# Designing a minibinder for a bacterial DNA methylase

The target is a bacterial DNA methylase.

Target sequence: MISSDLNQVLYDAPEWCIALIASRLHLVWIATVCGKLKSDFRYSNTLGWNTFPVPKFTDEQLEALSASARRILKCRYSHYPKTIADLYDPNKMPDDLRAVHKENDDLLESMYIGRPFRNDTERLETLFKLYAAKIKTLETASKKKKA

Starting binder: NKKERRKELKKELMEVIKNARIFLKKLAKKTTNKEEKDEMMEIRDKLKDIYDELKENDDKLDELVDEFSEVMDEMIDVLERERKRNQ

Every structure and binding outcome here comes from computer prediction, not measurement.

## Charged positions along the binder's helices

What do the binder swaps R5E and E80F do to the interaction with the target?

Prediction: They loosen it greatly. Binder Arg5, in helix 1, only grazes target Leu138, while binder Glu80, in helix 3, makes a backbone hydrogen bond to target Glu125. With one charge reversed and the other replaced by an aromatic ring, the binder has no reliable placement. Neither swap can be blamed alone, and both are dropped.

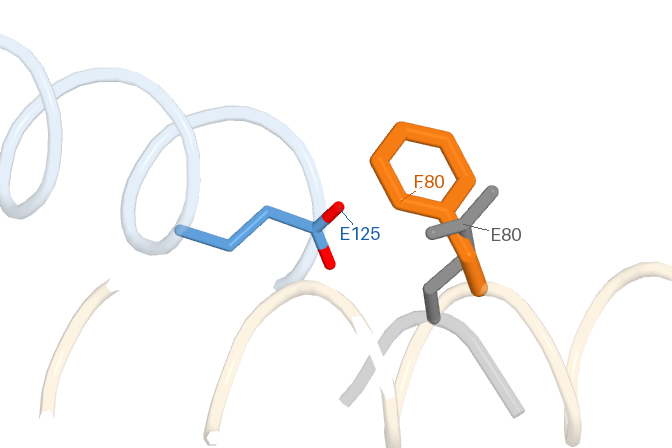
E80F beside target Glu125, with the old side chain gray, the new one orange and the target residue blue. Dashes in these pictures mark polar contacts in a single prediction; a bond that most other predictions lack is treated as absent in the text.

Say we engineer D66E and Q87E into the starting binder. Gain, loss, or no real change in binding?

Prediction: Gain. Binder Glu66 keeps the salt bridge that aspartate makes with target Lys136, perhaps at a more comfortable reach. Binder residue 87, at the chain's end, gives up a faint contact with target Arg118. Elsewhere, binder Val16 meets target Trp29, and binder Phe23 and Leu27 settle against target Thr121. The swaps' effects cannot be separated, and both are carried forward.

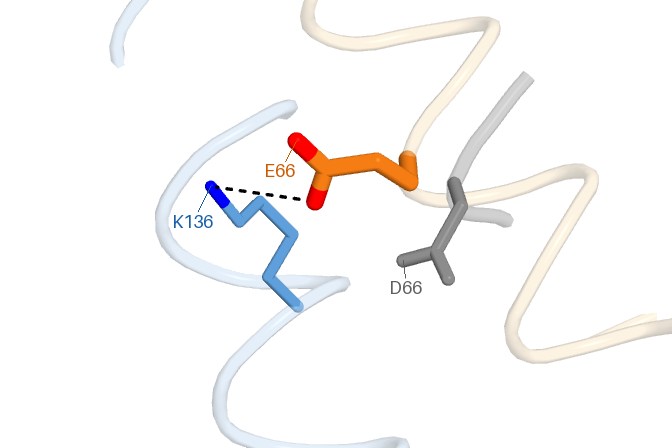
D66E beside target Lys136.

How do E12M and R83N rate as modifications to the best design so far?

Prediction: Very harmful, most likely. Binder Glu12 rests on target Thr51, and binder Arg83 forms a salt bridge with target Glu125, despite lying near the target's positive Arg118. The variant yields no dependable complex. Asparagine cannot keep that bridge, which may matter, but the methionine could also be responsible.

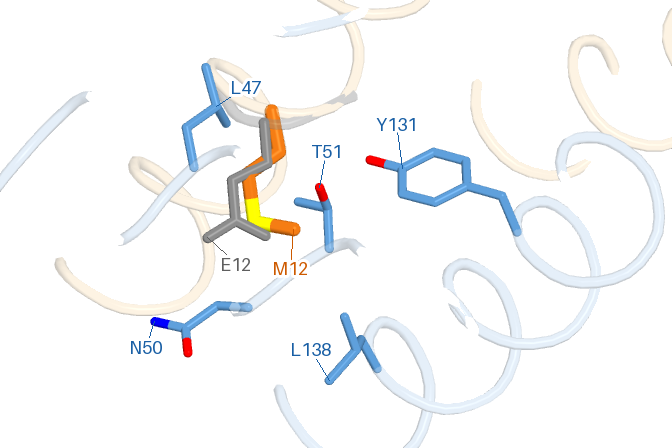
E12M among target Leu47, Asn50, Thr51, Tyr131 and Leu138.

## Around target Thr121 and Glu125

Which direction does binding move with L27I?

Prediction: Downward. Binder Leu27, in helix 1, lies against target Thr121, which isoleucine hardly reaches. Branching closer to the backbone seems to suit this spot less well. A new contact between binder Phe68 and target Ile135 does not compensate, so leucine stays.

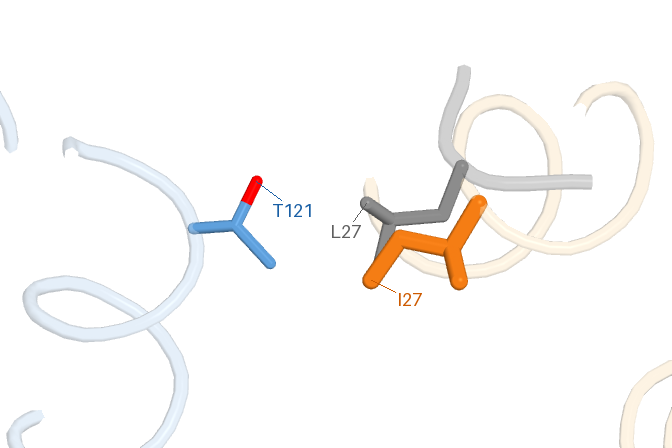
L27I beside target Thr121.

What does L79N do to the interaction?

Prediction: It tightens it. Binder Leu79, in helix 3, presses a nonpolar side chain against the charged target Glu125. Asparagine keeps the contact and adds a hydrogen bond, plausibly a better match for a carboxylate. Binder Glu12 also gains a hydrogen bond to target Tyr131, and binder Phe23 reaches target Glu125, while binder Val16 leaves target Trp29. This variant becomes the best design so far.

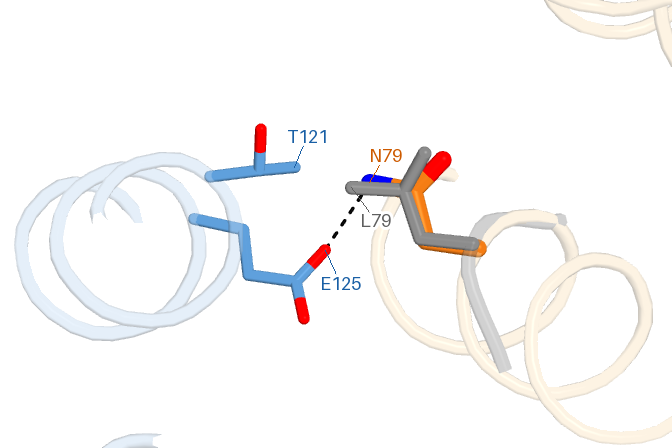
L79N with target Thr121 and Glu125.

## The surface around target Phe128 and Tyr131

Say we put M72N into the binder. Gain, loss, or no real change?

Prediction: A large loss. Binder Met72, in helix 3, covers target Phe128 and Ala132. Asparagine still touches both and even hydrogen bonds to the backbone of Phe128, but that probably fails to repay the cost of burying a polar amide on a nonpolar patch. Farther off, binder Arg6 loses its salt bridge to target Glu139, and binder Glu12 its hydrogen bond to target Tyr131. Methionine stays.

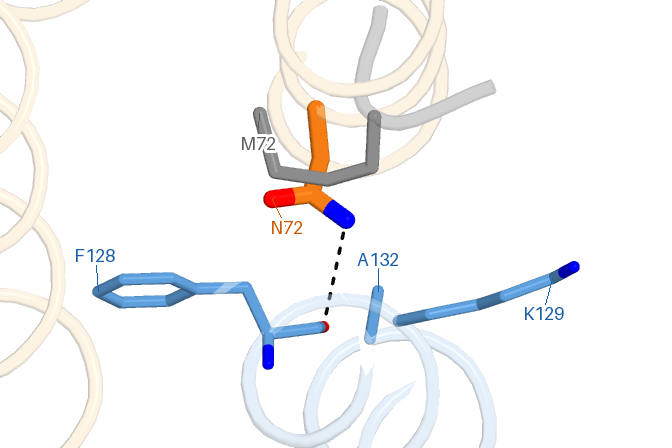
M72N with target Phe128, Lys129 and Ala132.

How does F68W rate for binding?

Prediction: Very harmful, most likely. Binder Phe68, a helical turn from Met72, fits against target Tyr131 and Ala132. With tryptophan, no convincing bound arrangement emerges. Both residues are aromatic, so the likely problem is a double ring too bulky for the space.

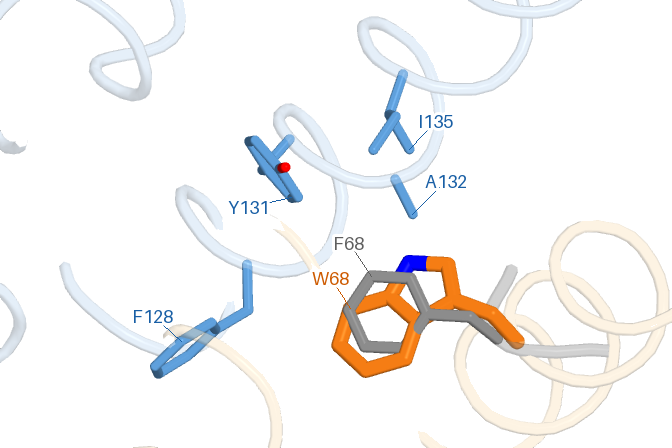
F68W laid onto the earlier design's pose, with target Phe128, Tyr131, Ala132 and Ile135.

Which way does binding move with L13I and A20G?

Prediction: Steeply downward. In helix 1, binder Leu13 touches target Ile135 and binder Ala20 touches target Phe128. The variant cannot be placed with confidence. Isoleucine changes the shape of a nonpolar contact, while glycine removes a methyl group and tends to destabilize helices, so either could contribute.

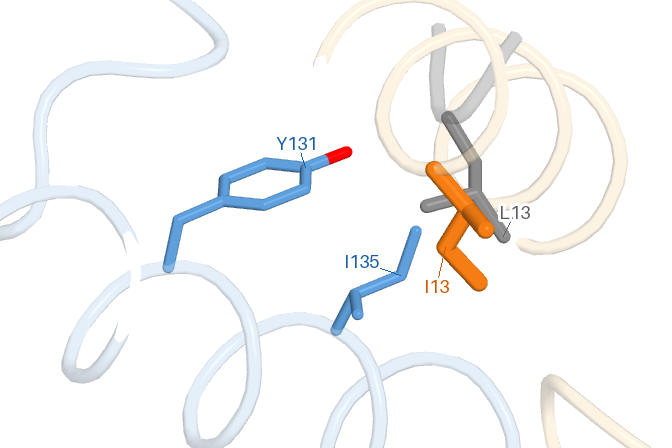
L13I laid onto the earlier design's pose, with target Tyr131 and Ile135.

What do E15K and F23I do to the interaction?

Prediction: They loosen it severely. Binder Glu15 lies on target Leu47, and the ring of binder Phe23 spreads across target Thr121, Leu124, Glu125 and Phe128. The variant's position is too uncertain to read new contacts. Isoleucine probably cannot cover the same surface, although the charge reversal may also hurt.

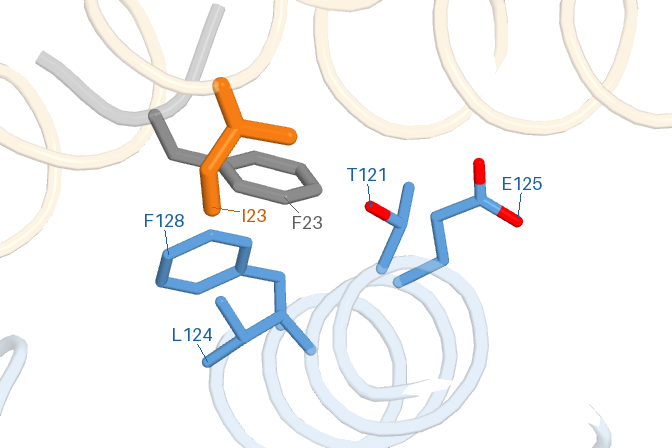
F23I with target Thr121, Leu124, Glu125 and Phe128.

Say we introduce F23V and F68H together. Gain, loss, or no real change?

Prediction: A large loss. Valine shrinks the binder side chain facing target Leu124 and Phe128, and histidine replaces the ring facing target Tyr131 and Ala132 with a smaller, more polar one. No trustworthy complex results. Lost nonpolar packing is a reasonable explanation, though each swap's share is unknown.

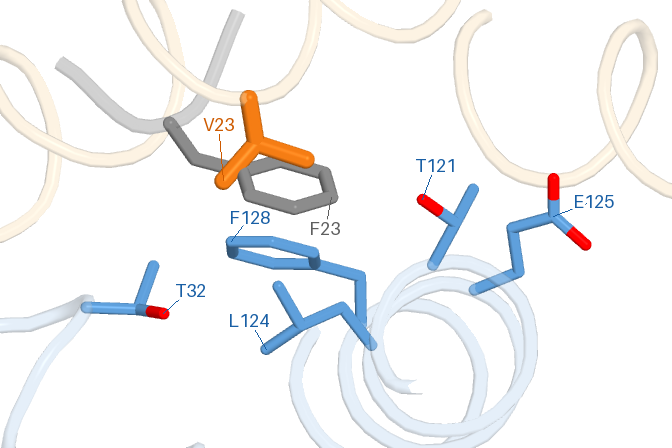
F23V with target Thr32, Thr121, Leu124, Glu125 and Phe128.

## The target's C-terminal stretch and its neighbors

How do K2Q and D73Y rate as modifications?

Prediction: Very harmful, most likely. Binder Lys2 only brushes target Ser142, Lys144 and Lys145, whereas binder Asp73 has a salt bridge with target Lys129. The variant finds no clear seat on the target. Trading that bridge for a bulky, neutral tyrosine looks the likelier cause, but it is not tested alone.

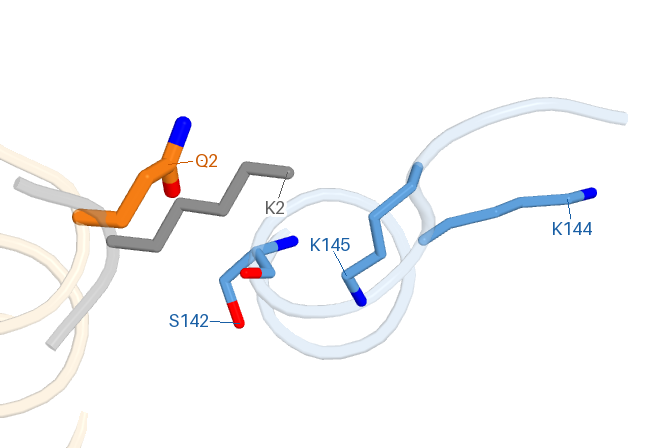
K2Q laid onto the earlier design's pose, with target Ser142, Lys144 and Lys145.

Which direction does binding move with E12L and D62H?

Prediction: Far downward. At binder position 12, leucine still touches target Thr51 but loses glutamate's packing and hydrogen bond with target Tyr131. At binder position 62, histidine turns a like-charge encounter with target Glu139 into a hydrogen bond, but forfeits aspartate's salt bridge to target Lys143. Together, the losses seem to outweigh the new bond.

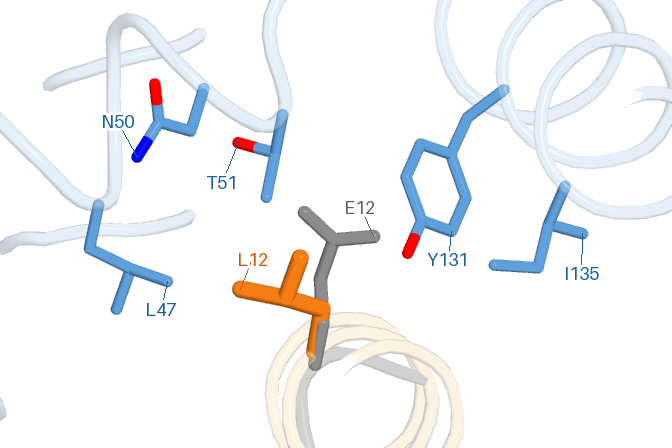
E12L among target Leu47, Asn50, Thr51, Tyr131 and Ile135.

## Target Glu125 and Glu139

What do R6K and N79R do to the interaction?

Prediction: They tighten it. Binder Arg6 forms a salt bridge with target Glu139 and a hydrogen bond with target Ser142, while lysine makes no lasting contact. Binder Arg79, however, replaces asparagine's hydrogen bond to target Glu125 with a salt bridge. That pairing may outweigh what is lost, including the hydrogen bond from binder Asn19 to the backbone of target Val33. Both swaps pass into the best design so far.

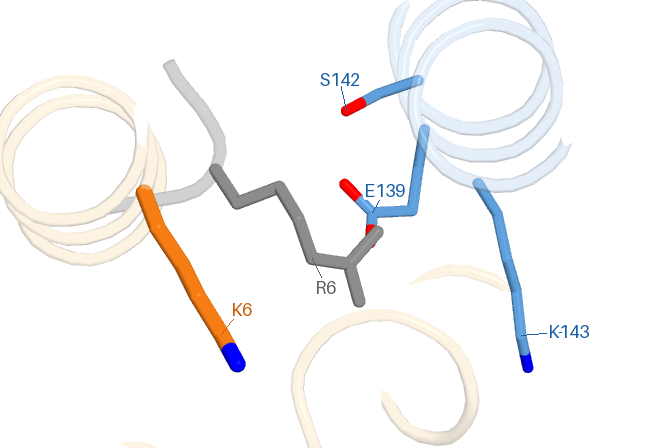
R6K with target Glu139, Ser142 and Lys143.

Say we engineer R79S into that design. Gain, loss, or no real change?

Prediction: Loss. Binder Ser79 hydrogen bonds to target Glu125 but cannot offset its charge, and binder Glu80 now sits close to that same acid. Binder Glu12 also parts from target Tyr131. This single swap supports the idea that a long, positive side chain suits position 79, and arginine stays.

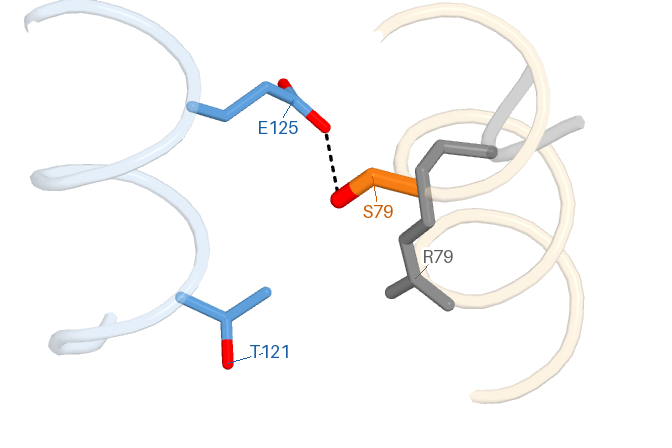
R79S with target Thr121 and Glu125, the old binder laid onto the new pose.

How do L27Y and R79E rate for binding?

Prediction: Very harmful, most likely. Binder Leu27 contacts target Thr121 and binder Arg79 pairs with target Glu125; after the swaps, no reliable binding geometry remains. Glutamate would be expected to repel the target's acid, and tyrosine may crowd its threonine, but the effects cannot be told apart.

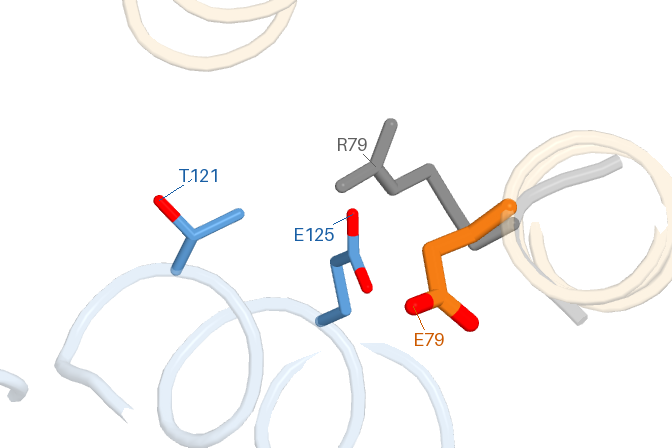
R79E with target Thr121 and Glu125.

## The contact face of binder helix 1

Which way does binding move with L9V and A20F?

Prediction: Sharply downward. Binder Leu9 reaches target Ile135, whereas the shorter valine holds no consistent contact. Binder Phe20 touches target Phe128 as alanine does, but its bulk may shift the fit: binder Glu12 leaves target Tyr131, and binder Glu66 loses packing against target Lys136. Either swap could drive the decline.

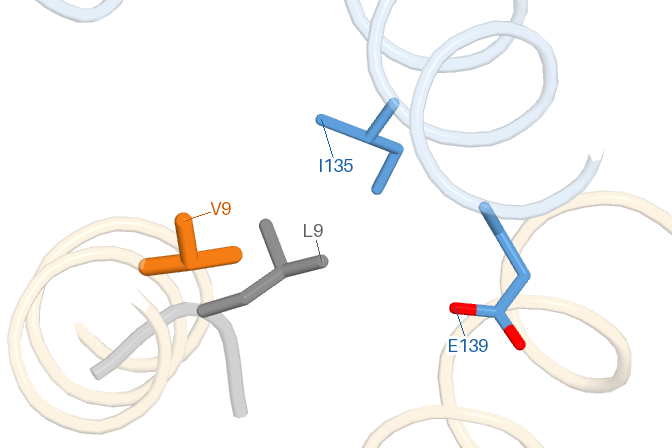
L9V with target Ile135 and Glu139.

What do E12D and D73E do to the interaction?

Prediction: Nothing notable; it holds. Binder Asp12 loses the hydrogen bond and packing with target Tyr131, but keeps target Thr51 and picks up target Leu47. In helix 3, binder Glu73 touches target Lys129 without the earlier salt bridge. The contacts do not readily explain why these losses cost so little. With no predicted gain, neither swap is kept.

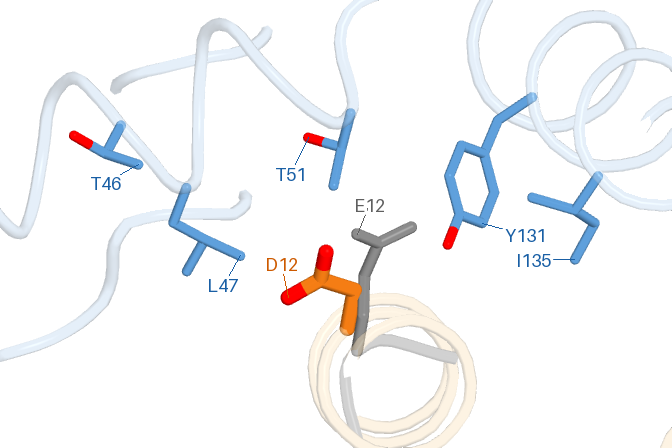
E12D among target Thr46, Leu47, Thr51, Tyr131 and Ile135.

## The whole interface

The best design overall carries R6K, D66E, L79R and Q87E, and is predicted to bind far better than the start, with a confidently modelled interface.

Final binder: NKKERKKELKKELMEVIKNARIFLKKLAKKTTNKEEKDEMMEIRDKLKDIYDELKENDDKLDELVEEFSEVMDEMIDVRERERKRNE

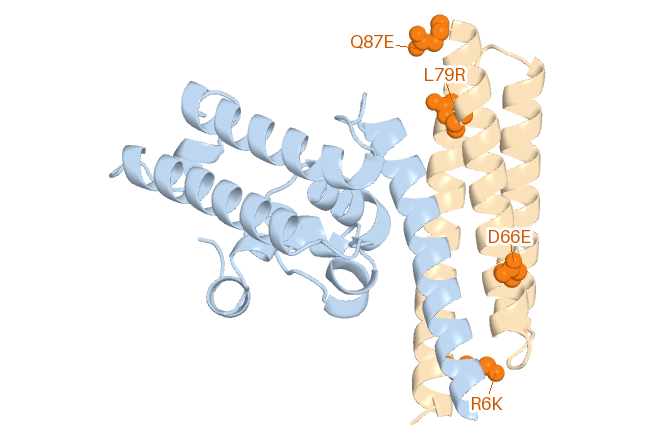
The final complex, with the target pale blue, the binder pale orange and side chains that differ from the start as orange spheres.

What does this target want from a binder?

The predictions favor a closely fitted nonpolar center built from binder helices 1 and 3. Binder Leu9, Leu13 and Val65 meet target Ile135; binder Val16, Ala20, Phe68 and Met72 cover the patch formed by target Phe128, Tyr131 and Ala132; and binder Phe23 and Leu27 extend the contact to target Thr121. Single swaps favor leucine over isoleucine at 27, phenylalanine over tryptophan at 68, and methionine over asparagine at 72. Support for keeping positions 9, 13, 20 and 23 comes only from paired swaps.

Around that center, the predictions favor complementary charges. Binder Arg79 and Arg83 pair with target Glu125, and binder Asp62, Glu66 and Asp73 pair with target Lys143, Lys136 and Lys129, respectively. Position 79 offers the clearest lesson, with asparagine preferred to leucine and arginine to serine. Binder positions 12 and 73 tolerate a joint exchange of one acid for the other, and the salt bridge from position 6 appears dispensable when Arg79 is present.

The predictions argue against making the center more polar, enlarging or trimming its fitted side chains and, more tentatively, removing the charges at binder positions 62, 73 and 83 or placing an acid opposite target Glu125. A new hydrogen bond alone is no assurance of better predicted binding.